The target is the RNA-binding protein KhpA, from unclassified Candidatus Gracilibacteria.

Target sequence: MNEIQFLDYIVKSIVTNKDAVKIERKEDELGVLLTLSLDKADMGTIIGKGGNTINSIRTLVRIFGLQIDKKINIKVLD

Starting nanobody, numbered sequentially: EVQLQASGGGFVQPGGSLRLSCAASGAISSVILAGWFRQAPGKEREFVSAIGPGLDDRHYYADSVKGRFTISRDNSKNTVYLQMNSLRAEDTATYYCAWLIKSPGRNLHLYWGQGTQVTVSS

Predicted structure:
């Protein structure tokens, strides 16, 4: 199982419009960037109060990346 | 508030087995993911295994533990288990459980247990 599938599972567990969820992956010398696109109506859900939700997601995905020796960052598109 | 209690660690010889338990208590609502992480002295905490509850539970394993470790859960006890077989010295670490829980209003919260020590030594 890879980092895209891991993030996809978590995000689709909390958003209303699962069909709008798209994750693009780019890798360079600095690491892996996962770009998360989703319905504007789900943006508040993904961010959460005080950024609590997105920070939890970032923490889990970052730790997941360490076991595959990759530095993973997440960008949420507005 | 959710509280997690990890247990089942111990001292074991290489090739041996242990079973870890992580019992959750408190205001447990929708569990998105529960799993095991480990930290050896001088190292960062790393992912070991996770289970995503649903109609058909999703099982995730770090490459270093595939085929040796099995994650499972018991919904009736709010408990997640890690069966560790064919243990090696490099598996020596403090094992922490973590639960990602969706509260009402779709907020996610990540809870951590205190950890249980696993030592693999001849």
């Amino acid at each position: 199982m890879n980092e895209i599938q891991f993030l996809d599972y978590i995000v689709k567990s909390i958003v209303t419009n699962k069909d709008a969820v798209k994750i693009e992956r780019k890798e360079d010398e600095l690491g892996v960037l996962l770009t998360l696109s989703l319905d504007k109506a789900d943006m508040g859900t993904i961010i959460g109060k005080g950024g609590n939700t997105i920070n939890s997601i970032r923490t889990l995905v970052r730790i997941f990346g360490l076991q595959i020796d990759k530095k993973i960052n997440i960008k949420v598109l507005d | 508030e959710v509280q997690l209690q990890a247990s089942g660690g111990g001292f074991v010889q290489p090739g041996g087995s242990l079973r870890l338990s992580c019992a959750a208590s408190g205001a447990i609502s929708s569990v998105i993911l529960a799993g095991w992480f480990r930290q050896a002295p001088g190292k960062e905490r790393e992912f070991v295994s996770a289970i995503g509850p649903g109609l058909d539970d999703r099982h995730y394993y770090a490459d270093s533990v595939k085929g040796r470790f099995t994650i499972s859960r018991d919904n009736s006890k709010n408990t997640v288990y890690l069966q560790m077989n064919s243990l090696r010295a490099e598996d020596t670490a403090t094992y922490y459980c973590a639960w990602l829980i969706k509260s009402p209003g779709r907020n996610l919260h990540l809870y951590w247990g205190q950890g249980t020590q696993v030592t693999v030594s001849s």

All structures, and all gains or losses in binding, were computed rather than measured.

The first mutant carried I32V in CDR1, where the binder's Ile32 rested on target Ser13 and made a backbone hydrogen bond to target Tyr9. Compared with the starting design, it produced equivalent predicted binding. Valine, one carbon shorter, kept both contacts, and the starting design remained the running best.

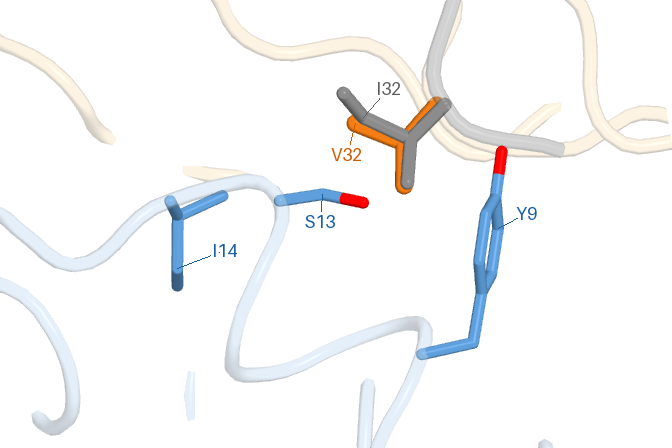
I32V beside target Tyr9, Ser13 and Ile14, with the old side chain gray, the new one orange and target residues blue. Throughout, dashed lines are the polar contacts of just the one model drawn; the discussion ignores those that don't recur across predictions.

Next door, L33R replaced a leucine lying against the target's Phe6 and Tyr9. The binder ended up binding far worse in the prediction. No reliable complex emerged, probably because a charged arginine is a poor partner for this greasy, aromatic patch.

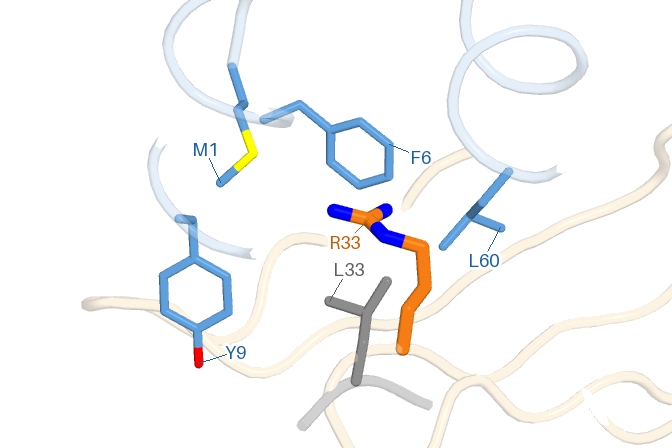
L33R near target Phe6, Tyr9 and Leu60.

In CDR3, L110R changed a leucine nestled against target Thr59 and Leu60. This mutant's modelled grip loosened sharply. It could not be placed on the target with confidence, which suggests that a long, charged side chain did not suit this nonpolar contact.

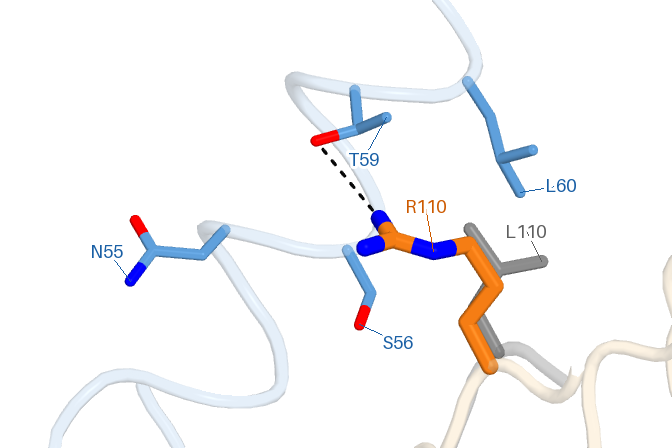
L110R with target Ser56, Thr59 and Leu60.

L110W put tryptophan at the same spot, against target Thr59 and Leu60. Relative to the running best, the binder showed a large loss of predicted affinity. Again there was no dependable pose. Tryptophan is hydrophobic, so size or shape likely mattered too.

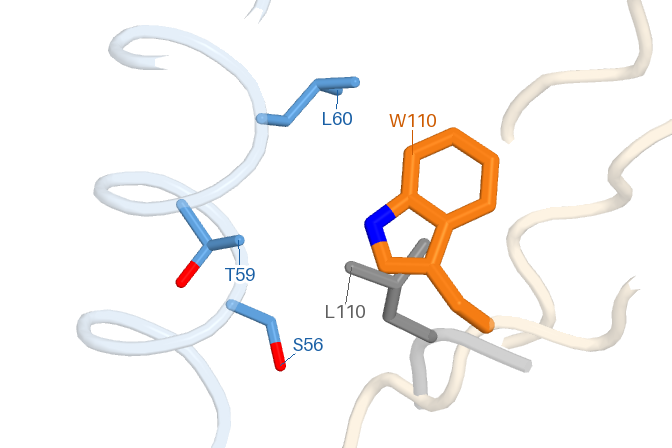
L110W alongside target Ser56, Thr59 and Leu60.

N107Y, L108M and L110G came together in CDR3. The binder's Asn107 only grazed target Gly48, Lys49 and Thr53. Its Leu108 lay against target Ile14, Thr53 and Ile57, with a backbone hydrogen bond to Thr53, and its Leu110 covered target Thr59 and Leu60. The trio produced much looser predicted binding. The binding mode was uncertain; disturbing both leucines may have cost too much hydrophobic contact.

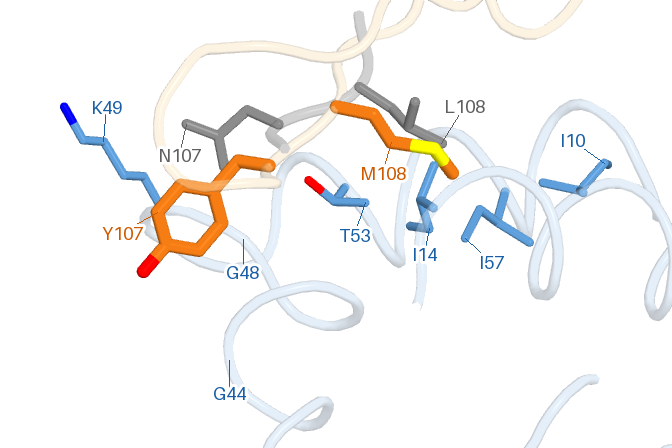
L108M and N107Y among target Ile14, Gly48, Lys49, Thr53 and Ile57.

Another mutant combined P53F, L100I and N107H. The binder's Pro53, in CDR2, made a backbone hydrogen bond to target Tyr9, its Leu100, in CDR3, touched target Leu60, and its Asn107 sat at the fringe. Predicted binding ended up worse. Yet the Tyr9 and Leu60 contacts survived, and histidine settled against target Gly48 and Lys49, hydrogen bonding to the latter's backbone. The contacts did not explain the decline.

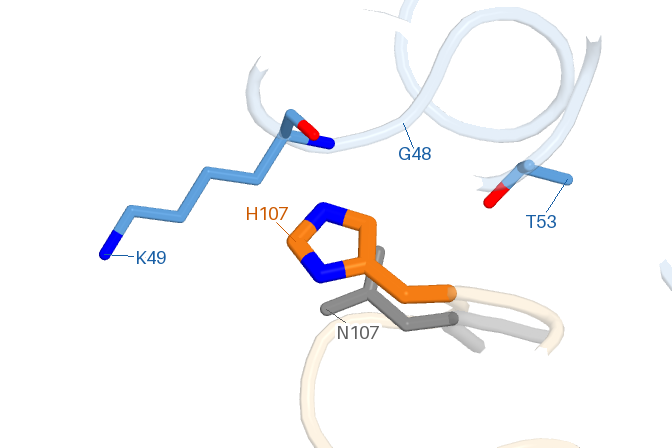
N107H next to target Gly48, Lys49 and Thr53.

P53V, R58V and N107E altered the same proline and asparagine, plus the binder's Arg58, which leaned on target Tyr9 from CDR2. The modelled grip tightened, and this mutant became the running best. Its Val53 kept the backbone bond, Val58 merely brushed target Met1, and Glu107 lay against target Lys49. A negative charge near that lysine may have helped, but no edit could be credited alone.

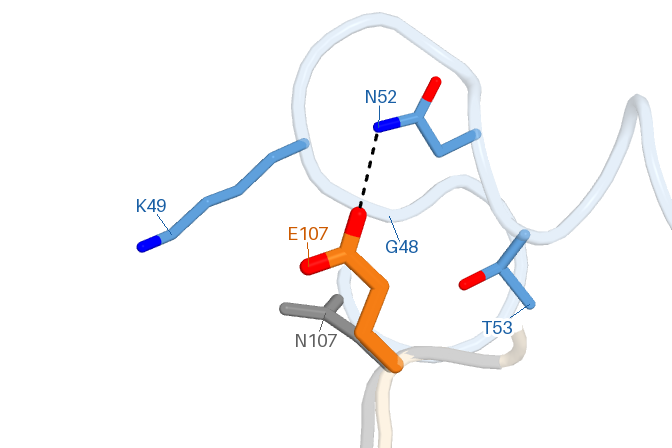
N107E near target Gly48, Lys49, Asn52 and Thr53.

On this new background came R106Y, L108I and L110P. Besides the two CDR3 leucines, these replaced the binder's Arg106, which hydrogen bonded to target Thr16, Thr45 and the backbone of Ile14. The mutant showed a steep drop in predicted affinity. No trustworthy pose was found. Tyrosine probably could not reproduce arginine's bonds, and proline may have distorted the loop.

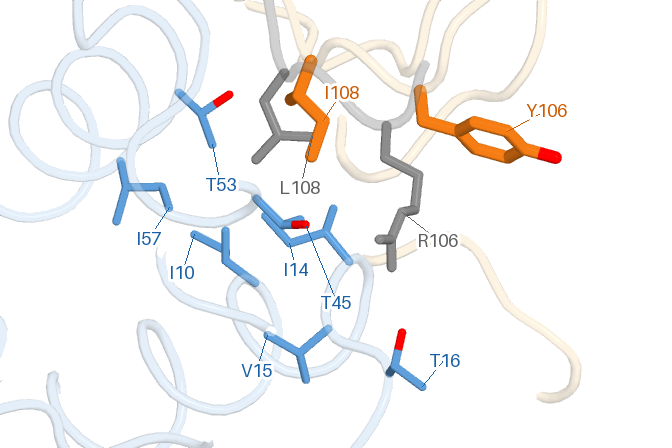
L108I and R106Y, laid onto the earlier design's pose, with target Ile14, Thr16, Thr45, Thr53 and Ile57.

I32V then returned, at an isoleucine still touching target Ser13 and bonded through its backbone to target Tyr9. Against the running best, it produced tighter predicted binding and was carried forward. Valine kept those contacts and also pressed against Tyr9, while the binder's framework Glu44 gained a salt bridge to target Arg62. Since this edit had been neutral earlier, its value apparently depended on the surrounding sequence.

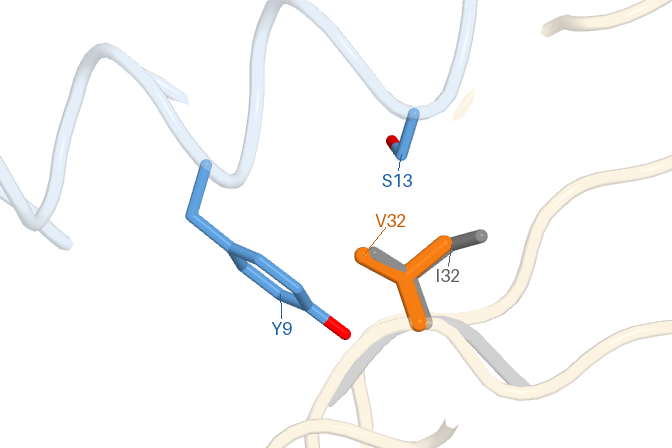
I32V with target Tyr9 and Ser13.

V53Y, L100V and L110T changed the binder's Val53, backbone-bonded to target Tyr9, its Leu100, now touching target Ile10 and Leu60, and its Leu110, on target Thr59 and Leu60. The binder ended up far worse in modelled binding. Tyrosine kept the backbone bond, but valine lost Ile10 and threonine scarcely reached Leu60. The binder's Val32, Leu33 and Phe37 also lost contacts, so the shorter side chains may have loosened the wider hydrophobic interface.

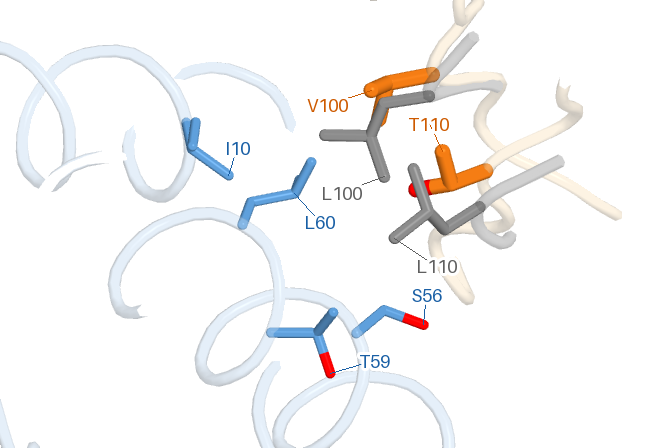
L100V and L110T facing target Ile10, Ser56, Thr59 and Leu60.

L110F swapped the leucine on target Thr59 and Leu60 for phenylalanine. The predicted grip loosened greatly. As with tryptophan, no convincing complex formed, suggesting that a rigid ring could not fit where leucine did.

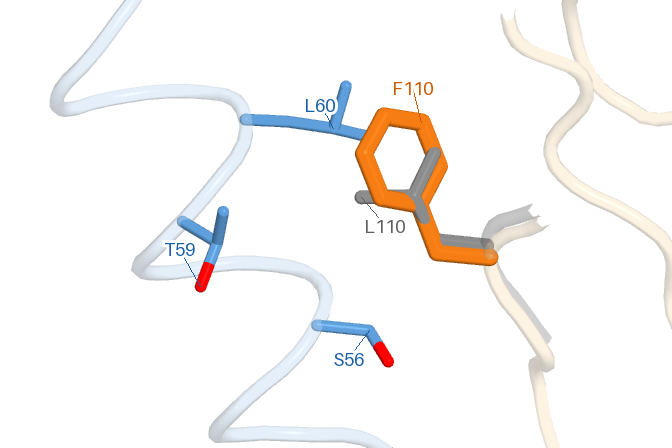
L110F beside target Ser56, Thr59 and Leu60.

G52M, L108I and L110I replaced a CDR2 glycine that hardly met target Tyr9, along with the leucines on target Ile14, Thr53, Ile57, Thr59 and Leu60. The mutant showed a large loss of computed affinity. Methionine reached target Phe6 and Tyr9, the binder's Ile108 kept the old contacts, and its Ile110 traded target Thr59 for Ser56. However, the binder's Val32 and Leu33 no longer rested on Tyr9, and the salt bridge vanished. Methionine may have crowded them out, though the isoleucines could share the blame.

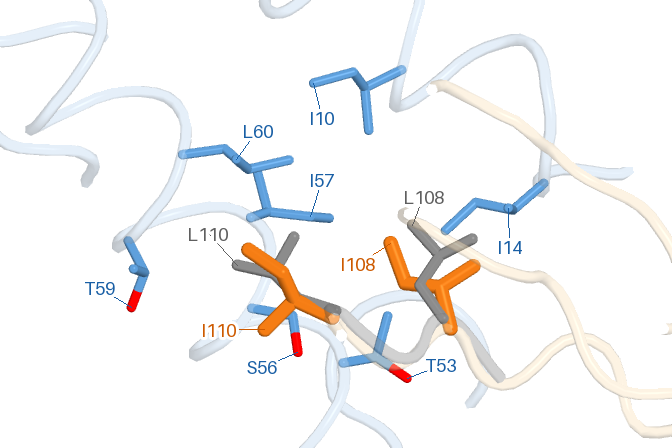
L108I and L110I with target Ile14, Thr53, Ser56, Ile57, Thr59 and Leu60.

G54A added a methyl group to a CDR2 glycine with no stable target contact. It produced tighter predicted binding and joined the running best. The binder's Gly52, Ala54 and Leu55 all gained backbone hydrogen bonds to target Tyr9, and Leu55 also met target Lys12, while the binder's Val32 and Leu33 let go of Tyr9. Alanine, less flexible than glycine, may have favored a loop shape that cradled the tyrosine.

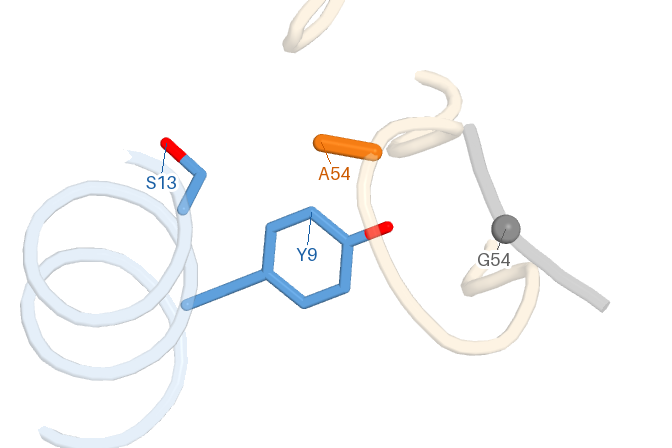
G54A near target Tyr9 and Ser13, with the old binder laid onto the new pose.

G52D changed the binder glycine whose backbone now bonded to target Tyr9. Predicted binding ended up much worse. Aspartate touched and hydrogen bonded to Tyr9, and the binder's Val32 regained its bond, but its Val53 and Leu55 lost theirs and the salt bridge broke. Together with the methionine mutant, this hinted at little room for a side chain here.

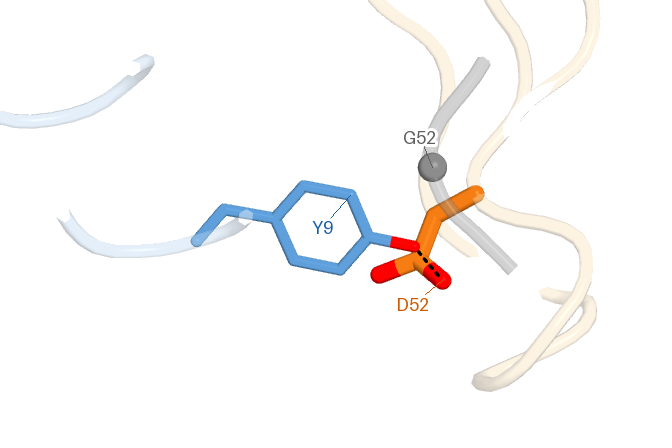
G52D next to target Tyr9.

A54S added a hydroxyl to the binder's alanine, also backbone-bonded to target Tyr9. The modelled grip loosened. Serine made only glancing contact with Tyr9, the binder's Gly52 and Asp56 lost their bonds to it, and its Leu55 left target Lys12. Even this small polar addition seemed to unsettle the loop.

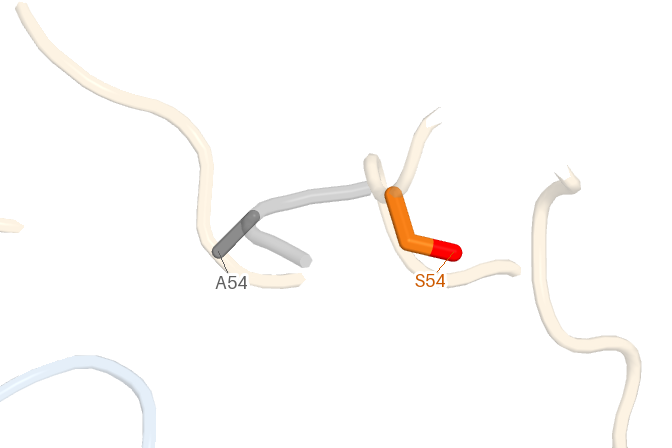
A54S, with the old binder laid onto the new pose and no target residue close enough to be drawn.

V32I, L33I and A54Y altered binder residues touching target Ser13, Phe6 and Tyr9, respectively. Compared with the running best, the mutant showed a loss of predicted affinity. Its Ile32 stayed on Ser13, Ile33 added target Tyr9 and Ile10, and Tyr54 kept the backbone bond while reaching Ser13. Farther away, the framework lost its salt bridge, a contact with target Ile63 and a hydrogen bond to target Gln67. The local gains may have come from a shift that weakened this other side.

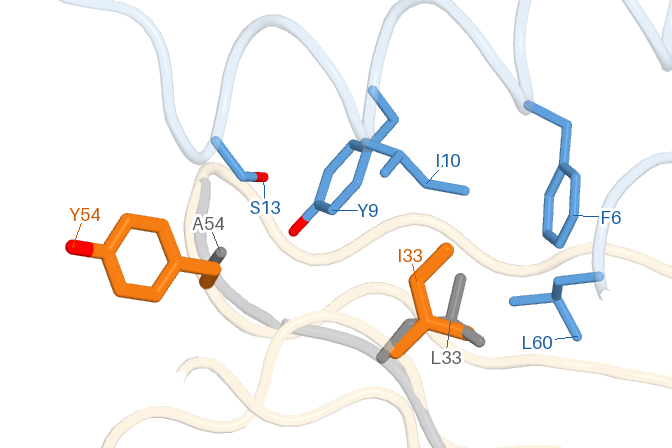
L33I and A54Y among target Phe6, Tyr9, Ile10, Ser13 and Leu60.

L55F, V58G and R106K were made together. The binder's Leu55 covered target Tyr9, Lys12 and Ser13, its Val58 now touched Tyr9, and its Arg106 bonded to target Ile14, Thr16 and Thr45. These edits produced far looser predicted binding. Phenylalanine kept leucine's contacts, but the new glycine made no lasting ones, the binder's Gly52 lost its Tyr9 bond, and lysine only skimmed target Thr45 and Thr53. Positive charge alone apparently could not replace arginine's hydrogen bonds, though its share of the loss was not isolated.

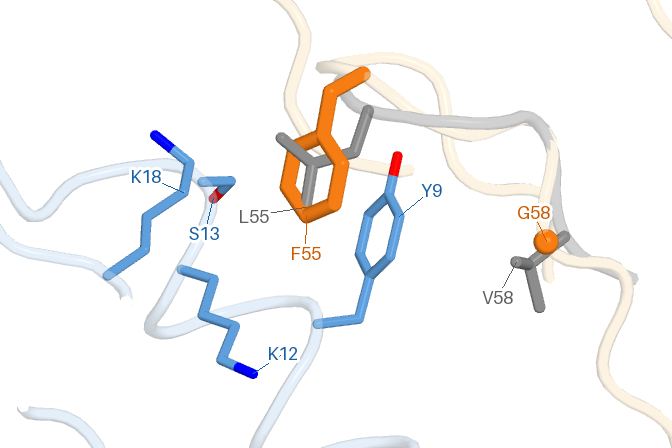
L55F and V58G with target Tyr9, Lys12, Ser13 and Lys18.

The best design overall carried I32V, P53V, G54A, R58V and N107E. It was predicted to bind far better than the start, with a confidently modelled interface.

Final sequence: EVQLQASGGGFVQPGGSLRLSCAASGAISSVVLAGWFRQAPGKEREFVSAIGVALDDVHYYADSVKGRFTISRDNSKNTVYLQMNSLRAEDTATYYCAWLIKSPGRELHLYWGQGTQVTVSS

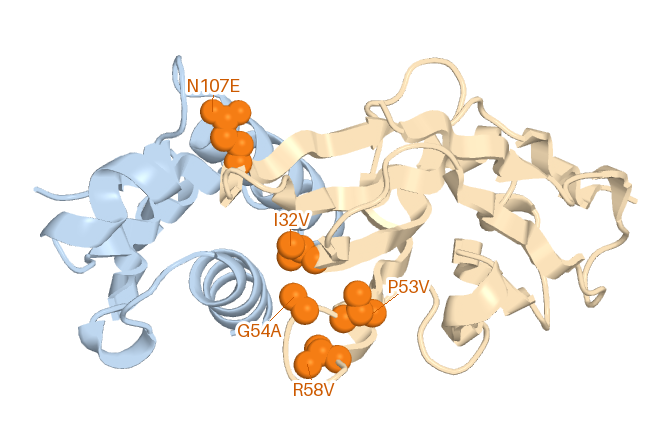
The final complex, with the target pale blue, the binder pale orange and side chains that differ from the start as orange spheres.

The predictions favor a binder that covers the target's hydrophobic helical surface with closely fitting side chains. Binder position 110 wants leucine against target Thr59 and Leu60: arginine and aromatic rings each fared badly alone, and every combination that changed it did too. Leucines at 33, 100 and 108 also seem worth keeping, as do the binder's untested framework Phe37, Phe47 and Trp112 around target Ile63.

Around target Tyr9, the predictions favor backbone hydrogen bonds from binder residues 52 to 56, with glycine at 52, alanine at 54 and valines at 32, 53 and 58. At the polar edges, the best design has Arg106 bonding to target Thr16 and Thr45, Glu107 beside target Lys49, and Glu44 paired with target Arg62. The changes to avoid are charge at binder positions 33, 52 and 110, rings at 110, serine at 54, and added local contacts that cost others across the interface.